Editing a minibinder against an actinomycete SCP domain-containing protein

The target was an SCP domain-containing protein from Actinomycetes.

Target sequence: MITSMRSRLTASLATIAVTSATLISGGAATASAQALPPFIPQHVVDGLISQARAAVPAEVWAAVGSTEMMYRPVSGGLREGIVREIDSYRVSKGLRVLAPNADLDREAQAWADRLAAQDAVYHNQALLSRGFGENIVAAGTHCGAVCLVDLWKNSPGHNDNLIDPGYRSAGMGIAYSAGGKVFVVHNFAY

Starting binder sequence: LAGFAIRQDDDGRYYLSHPLLDGLPPAYLSDEVLAEIREKQKGRSREEKKAIAVAVAVRAIANA

Predicted complex (target, then binder):
Amino acid sequence: MITSMRSRLTASLATIAVTSATLISGGAATASAQALPPFIPQHVVDGLISQARAAVPAEVWAAVGSTEMMYRPVSGGLREGIVREIDSYRVSKGLRVLAPNADLDREAQAWADRLAAQDAVYHNQALLSRGFGENIVAAGTHCGAVCLVDLWKNSPGHNDNLIDPGYRSAGMGIAYSAGGKVFVVHNFAY
Amino acid sequence: LAGFAIRQDDDGRYYLSHPLLDGLPPAYLSDEVLAEIREKQKGRSREEKKAIAVAVAVRAIANA
Repeated sequence: MITSMRSRLTASLATIAVTSATLISGGAATASAQALPPFIPQHVVDGLISQARAAVPAEVWAAVGSTEMMYRPVSGGLREGIVREIDSYRVSKGLRVLAPNADLDREAQAWADRLAAQDAVYHNQALLSRGFGENIVAAGTHCGAVCLVDLWKNSPGHNDNLIDPGYRSAGMGIAYSAGGKVFVVHNFAY
Repeated sequence: LAGFAIRQDDDGRYYLSHPLLDGLPPAYLSDEVLAEIREKQKGRSREEKKAIAVAVAVRAIANA
């Protein structure tokens, strides 16, 4: 038990110090007041699933009857929301919406996964050297699609990529870090 | 375990903790979820118990 709790708070699955906790009383799960679950935005739920999937071994998912969690889609509304904001912005500037690019999607996803695993932001230099553009943002999960795109709009170099009239297609990757950030990689092709 | 923990507030209620949840109200775990966690943890190692608690809690949130 963490000292602040002082009980040998031993009671069950929630007692461990700051890193893990156990329940106060194991089998005596009494009829204590049960708080209603808070609303959690879907993209935060997607992030929790992504982190748990990476951290929890497959045999544990099976042991709790939850193997579907390893494969549940987590592409959610965040991706769609970001694309919608960017498409709207480009149309407002008289530009075409960018076409989906499956190869760039794979590259962006791999890069987002790498950045989230390291909790760091840096460009994919190999991608840039091949003539593609790249925007990257990392933020807390309170920053949804509009917030994330606004961060790019308010950064001149990133904004230049969003409204470059020469780009024709784009890819996007989204990943979540154990540190509580969402990483979005958006790359562009002429 | 990858930033996950199950914590207890001053009123004795248990919640899932993770930096992705920072700034949101606590993700309290129902008595039913807690009972399942206890049942699935029987006979498991410390590390397995942590993974089981996370798996069940996250599934419960995802299904809510």

All structures and binding effects described here were predicted from computer models of the interface, not measured.

1. The binder's serine 30 was changed to glutamine and alanine 55 to arginine. Ser30 had grazed target Gln34, while Ala55, on the binder's second helix, lay against target Trp61. These edits made for a much worse predicted binder, and the parent sequence stayed. No reliable pose emerged. A long, charged arginine probably could not fit where a methyl group had met the tryptophan ring.

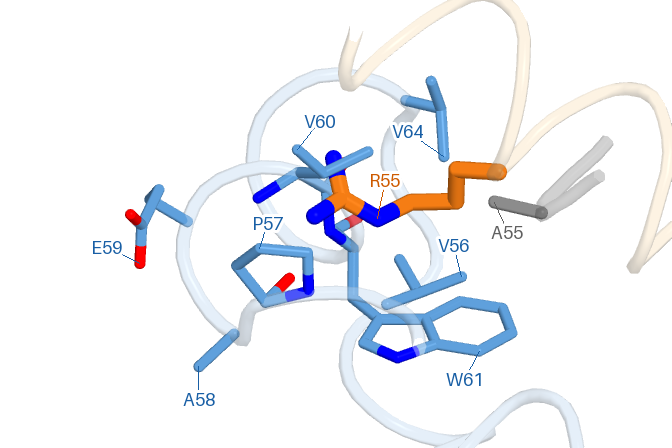
Alanine 55 to arginine near target Val56, Val60, Trp61 and Val64, with the old side chain gray, the new one orange and target residues blue. The close-ups each come from a single predicted structure, whose polar contacts are dashed; the text follows the consensus of the predictions, so the two can differ.

2. This variant combined phenylalanine 4 to leucine, alanine 53 to tyrosine and valine 58 to tryptophan. Phe4, in a loop, had covered target Leu48, Gln51 and Ala52. On the second helix, Val58 met target Leu48, Ile49 and Ala52, and Ala53 had no steady partner. Predicted binding went down sharply, and the edits were dropped. The complex could not be modelled confidently, perhaps because two close fits against one target helix were disturbed together.

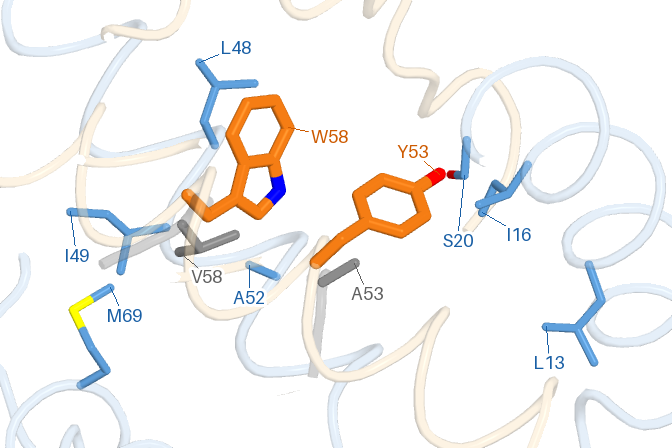
Valine 58 to tryptophan and alanine 53 to tyrosine, with target Leu48, Ile49, Ala52 and Met69.

3. Tyrosine 14 to arginine came with leucine 24 to arginine and lysine 40 to glutamine. Tyr14, on a strand, had packed against and hydrogen-bonded to the backbone of target Leu23 and Ile24. Loop residue Leu24 of the binder touched target Pro41, and helical Lys40 touched target Val64. Predicted binding improved, and this variant became the parent sequence. In a shifted pose, Arg14 had no steady contact and Gln40 still met Val64. Arg24 kept Pro41, reached target His142 and hydrogen-bonded to the backbone of target Thr141. Its long stem and polar tip plausibly suited both surfaces, though no edit was tested alone.

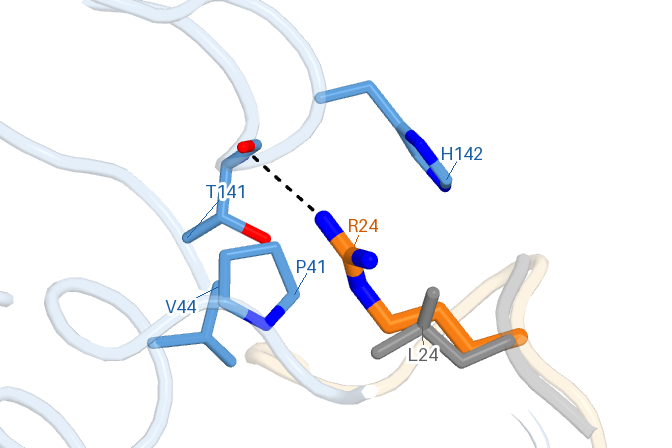
Leucine 24 to arginine among target Pro41, Val44, Thr141 and His142.

4. The edits were proline 19 to asparagine and alanine 64 to threonine. Pro19, in a loop, had rested on target Gly179, and the binder's terminal Ala64 brushed target Leu36. The predicted effect was favorable, and both edits entered the parent sequence. Asn19 kept Gly179 and added a hydrogen bond to the backbone of target Ala178, while Thr64 made no steady contact. Unlike proline, asparagine can donate hydrogen bonds, which probably suited this exposed target loop.

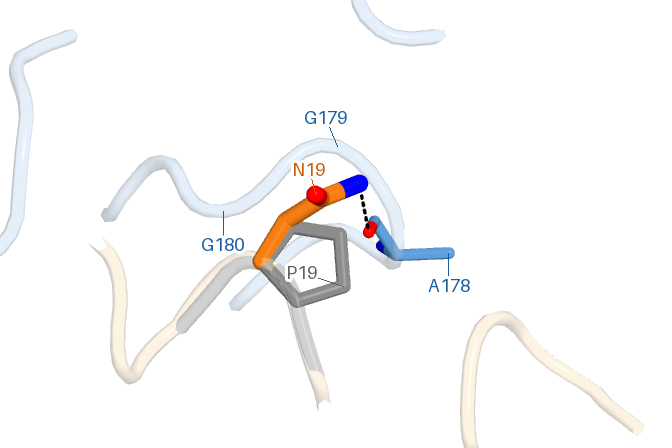
Proline 19 to asparagine beside target Ala178, Gly179 and Gly180.

5. The second helix received valine 56 to glutamate, valine 58 to leucine and asparagine 63 to glutamate. Val56 had touched target Val64, Val58 sat against target Leu48, Ile49 and Ala52, and Asn63 hydrogen-bonded to target Arg72. Predicted affinity fell steeply, so the parent sequence stood. No dependable pose was found. Glutamate might have paired with Arg72, but a charge beside Val64 and a longer side chain at 58 could each have spoiled the packing.

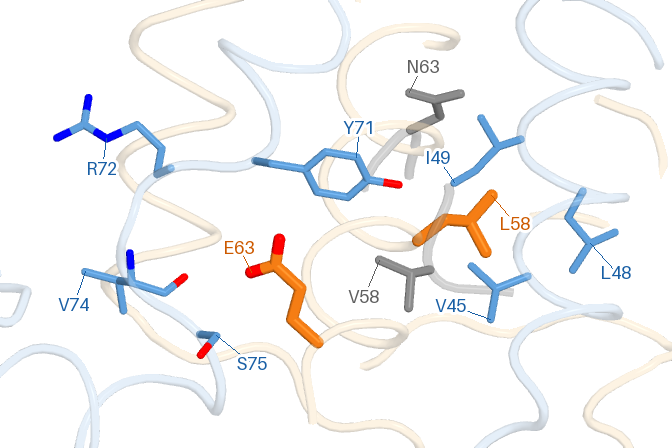
Valine 58 to leucine and asparagine 63 to glutamate, with target Leu48, Ile49 and Arg72.

6. Two loop edits were paired, aspartate 22 to tyrosine and proline 26 to leucine. The backbone of Asp22 had hydrogen-bonded to target His142, and Pro26 skimmed target Pro38. Modelled binding deteriorated greatly, and neither edit was kept. The binder moved, leaving Tyr22 without a steady partner and Leu26 against target Val45. Binder His18 and Asn19 lost their links to target Ala178. Aspartate and proline often shape turns, so they may have been holding this loop in place.

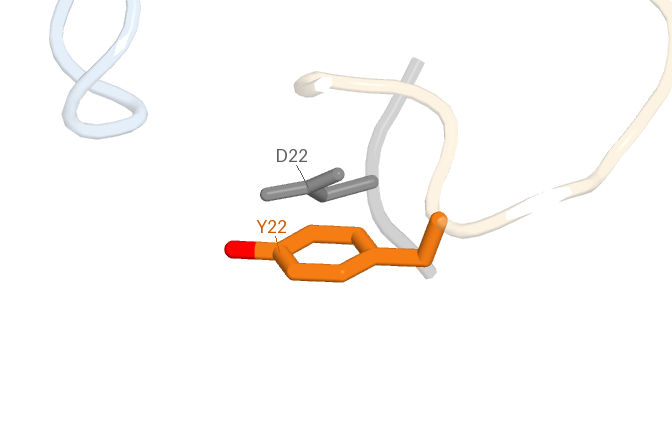
Aspartate 22 to tyrosine, with no target residue near enough to be drawn.

7. This variant carried alanine 2 to glycine, glutamate 36 to isoleucine and asparagine 63 to tyrosine. Ala2 had lightly touched target Gln51, Ala55 and Ala178, Glu36 grazed target Val64, and Asn63 bonded to target Arg72. The result was a far worse predicted binder, which was set aside. In a different pose, Ile36 met target Met70, Tyr71 and Val74, Tyr63 lay on target Gly179 and Gly180, and binder Asn19 lost its contacts. The new hydrophobic contacts apparently did not make up for the old arrangement.

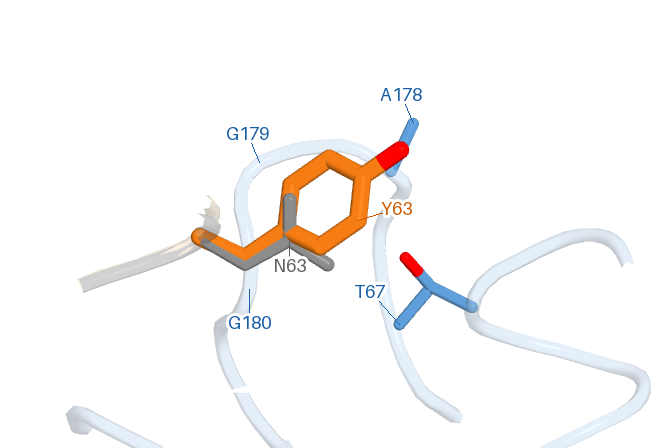
Asparagine 63 to tyrosine, with target Thr67, Ala178, Gly179 and Gly180.

8. Phenylalanine 4 to tyrosine was joined by isoleucine 52 to valine. Phe4 had lain across target Leu48, Gln51 and Ala52, and Ile52, on the second helix, met target Val64. Predicted binding dropped heavily, and the parent sequence was retained. Although both edits were conservative, the binder could not be placed with confidence. A hydroxyl on a largely nonpolar patch, or one carbon fewer against Val64, may have been responsible.

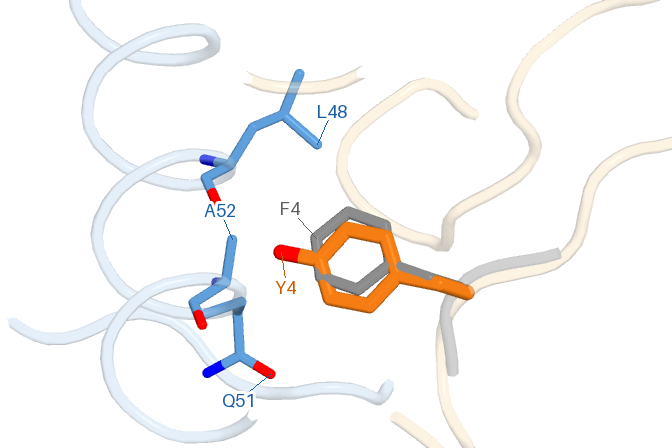
Phenylalanine 4 to tyrosine over target Leu48, Gln51 and Ala52.

9. The edits were leucine 1 to glutamine and asparagine 19 to glutamine. Leu1 had rested on target Ala55, while Asn19 touched target Gly179 and bonded to the Ala178 backbone. Predicted binding weakened relative to the parent sequence, which stayed. The pose shifted and Gln1 only grazed Ala55. Gln19 kept Gly179 but lost the hydrogen bond, perhaps because its extra methylene carried the amide out of position.

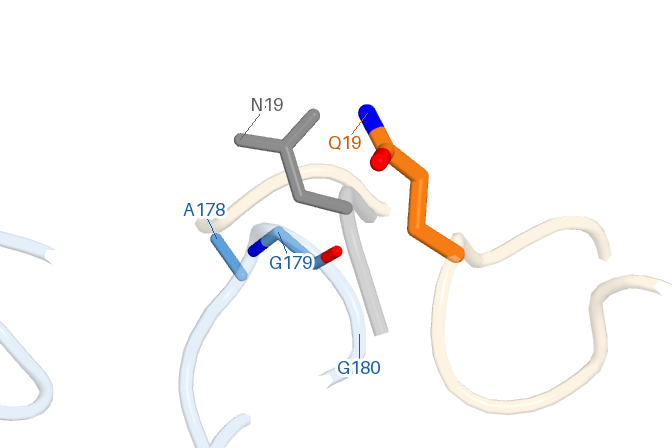
Asparagine 19 to glutamine beside target Ala178, Gly179 and Gly180.

10. Phenylalanine 4 to leucine came with leucine 20 to phenylalanine and valine 54 to alanine. Phe4 had covered target Leu48, Gln51 and Ala52, and Val54 met target Val56. Leu20 nestled among target Gly47, Leu48, Tyr176 and Gly180, its backbone bonded to target Thr141. The predicted effect was strongly unfavorable, and the edits were discarded. No convincing pose formed. A ring may have crowded the Leu20 site, while the other edits removed packing surface.

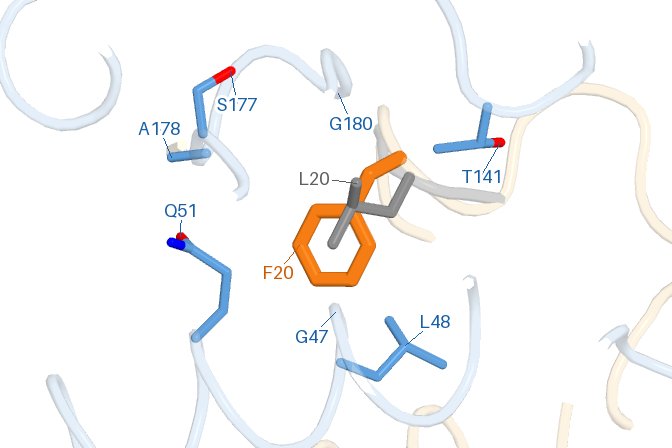
Leucine 20 to phenylalanine among target Gly47, Leu48, Thr141 and Gly180.

11. This variant combined arginine 24 to leucine, arginine 59 to lysine and threonine 64 to alanine. Arg24 had engaged target Pro41, Thr141 and His142, and Thr64 had no steady partner. Arg59, on the second helix, hydrogen-bonded to target Ser66 and the Val64 backbone and lay against Met69. Predicted affinity fell a long way, and the parent sequence remained. In the altered pose, binder Leu24 met only target Val44. Lys59 held Val64 but lost Ser66 and Met69, suggesting that charge alone could not replace arginine's broad hydrogen-bonding tip.

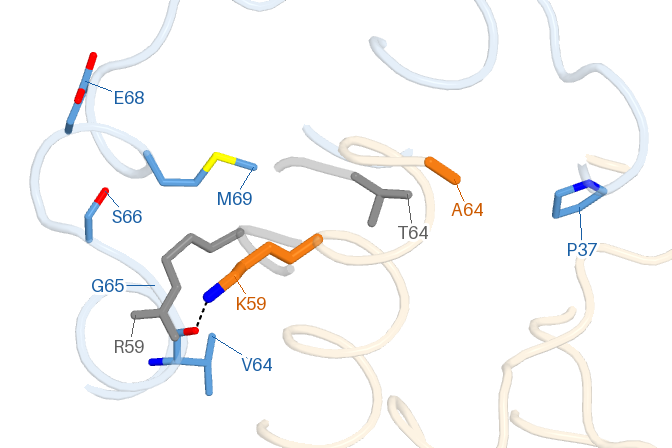
Arginine 59 to lysine and threonine 64 to alanine, with target Pro37, Val64, Ser66 and Met69.

12. The edits were leucine 21 to aspartate, glutamate 36 to tyrosine and alanine 62 to phenylalanine. Leu21 had contacted target Ile40 and Leu48, and Glu36 brushed target Val64. Ala62 sat against target Ile49, its backbone bonded to target Arg72. Modelled binding deteriorated severely, and nothing was carried forward. There was no trustworthy pose. Burying a carboxylate against hydrophobic residues is costly, and a phenyl ring probably overfilled the alanine's space.

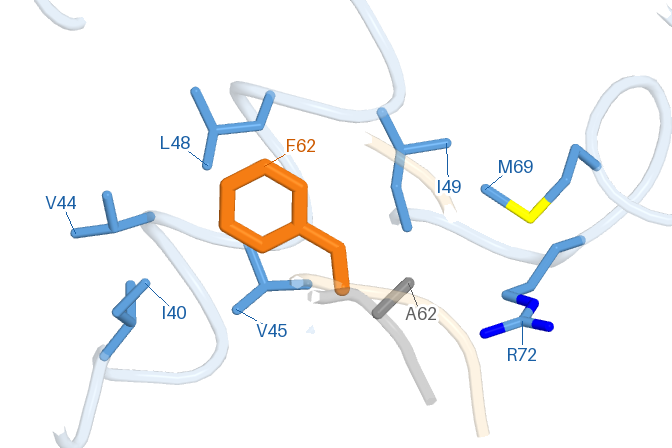
Alanine 62 to phenylalanine among target Ile40, Val45, Ile49 and Arg72.

13. Alanine 2 to glycine accompanied asparagine 19 to proline and arginine 24 to leucine. Ala2 had made only glancing contacts, whereas Asn19 and Arg24 bonded to the backbone of target Ala178 and Thr141, respectively. The edits made for a worse predicted binder and were not kept. The pose moved, Pro19 had no steady contact, and binder Leu24 merely skimmed target Ile40, Pro41 and Val44. Binder Leu20 also lost target Thr141 and Tyr176. Restoring these two starting residues thus supported the idea that Asn19 and Arg24 anchored the loop.

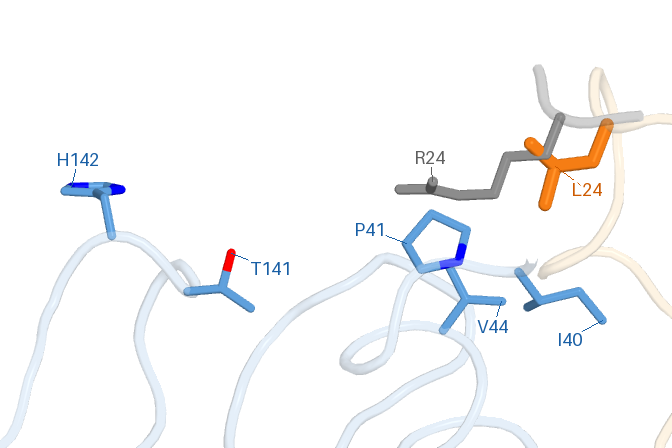
Arginine 24 to leucine near target Ile40, Pro41, Thr141 and His142.

14. Asparagine 19 to serine was paired with arginine 59 to serine. Asn19 had engaged target Ala178 and Gly179, and Arg59 spanned target Val64, Ser66 and Met69. Predicted binding went down, leaving the parent sequence in place. With the pose shifted, Ser19 kept only Gly179, Ser59 kept only a bond to Ser66, and binder Val58 lost target Leu48. Serine was probably too short to reach the other partners.

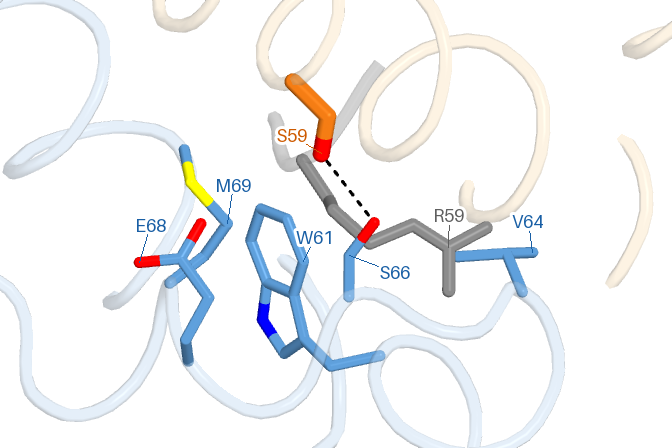
Arginine 59 to serine near target Val64, Ser66 and Met69.

15. The edits were alanine 2 to isoleucine, aspartate 31 to alanine and valine 58 to threonine. Ala2 had grazed target Gln51, Ala55 and Ala178, Asp31 had no steady contact, and Val58 met target Leu48, Ile49 and Ala52. Predicted binding was greatly weakened, and the parent sequence stayed. No pose could be assigned confidently. Threonine has nearly valine's shape, but its hydroxyl probably suited this greasy site poorly, although the other edits may have contributed.

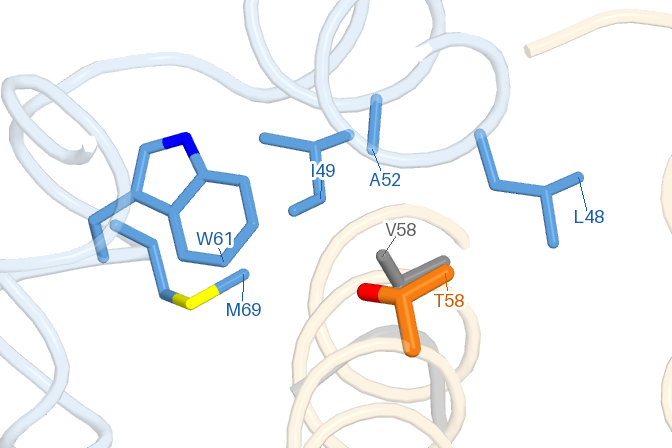
Valine 58 to threonine against target Leu48, Ile49 and Ala52.

16. The second helix received alanine 51 to glutamate and asparagine 63 to isoleucine. Ala51 had touched target Val60, and Asn63 bonded to target Arg72. The predicted effect was very unfavorable, and both edits were dropped. The binder shifted, with Glu51 against target Pro57, Ile63 without a steady partner, and Asn19 parted from target Ala178 and Gly179. Charge probably fitted poorly beside Val60, and isoleucine's side chain could not hydrogen-bond.

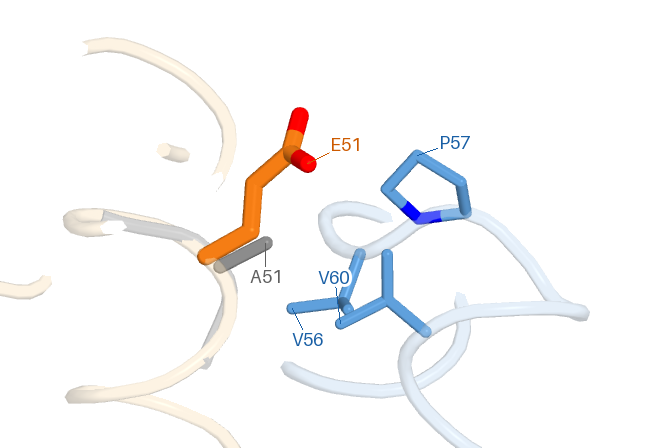
Alanine 51 to glutamate near target Val56, Pro57 and Val60.

The best design overall was variant 4, carrying Arg14, Asn19, Arg24, Gln40 and Thr64. It had a confidently modelled interface and was predicted to bind far better than the starting binder.

Final binder sequence: LAGFAIRQDDDGRRYLSHNLLDGRPPAYLSDEVLAEIREQQKGRSREEKKAIAVAVAVRAIANT

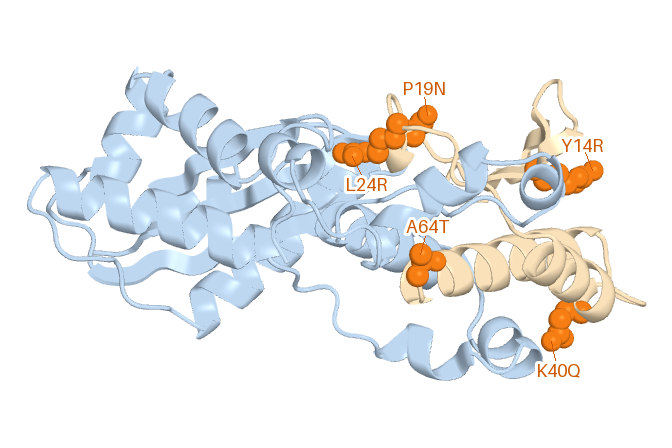
The final complex, with the target pale blue, the binder pale orange and the side chains that differ from the start as orange spheres.

Because edits always came in groups, preferences at single positions remain inferences. The predictions favor a close hydrophobic fit around target Leu48, Ile49 and Ala52, supplied by binder Phe4, Leu20, Leu21, Val58 and Ala62. They also favor compact nonpolar side chains at binder positions 51, 52, 54, 55 and 56, facing target Val56, Val60, Trp61 and Val64.

Around this core, the predictions favor polar side chains of matching reach: binder Asn19 for the target Ala178 backbone, Arg24 for Thr141 and His142, Arg59 for Val64, Ser66 and Met69, and Asn63 for Arg72. They argue against adding charge, hydroxyls or bulk to the core, trimming its side chains, or replacing the binder's Asp22 and Pro26 with large hydrophobic residues.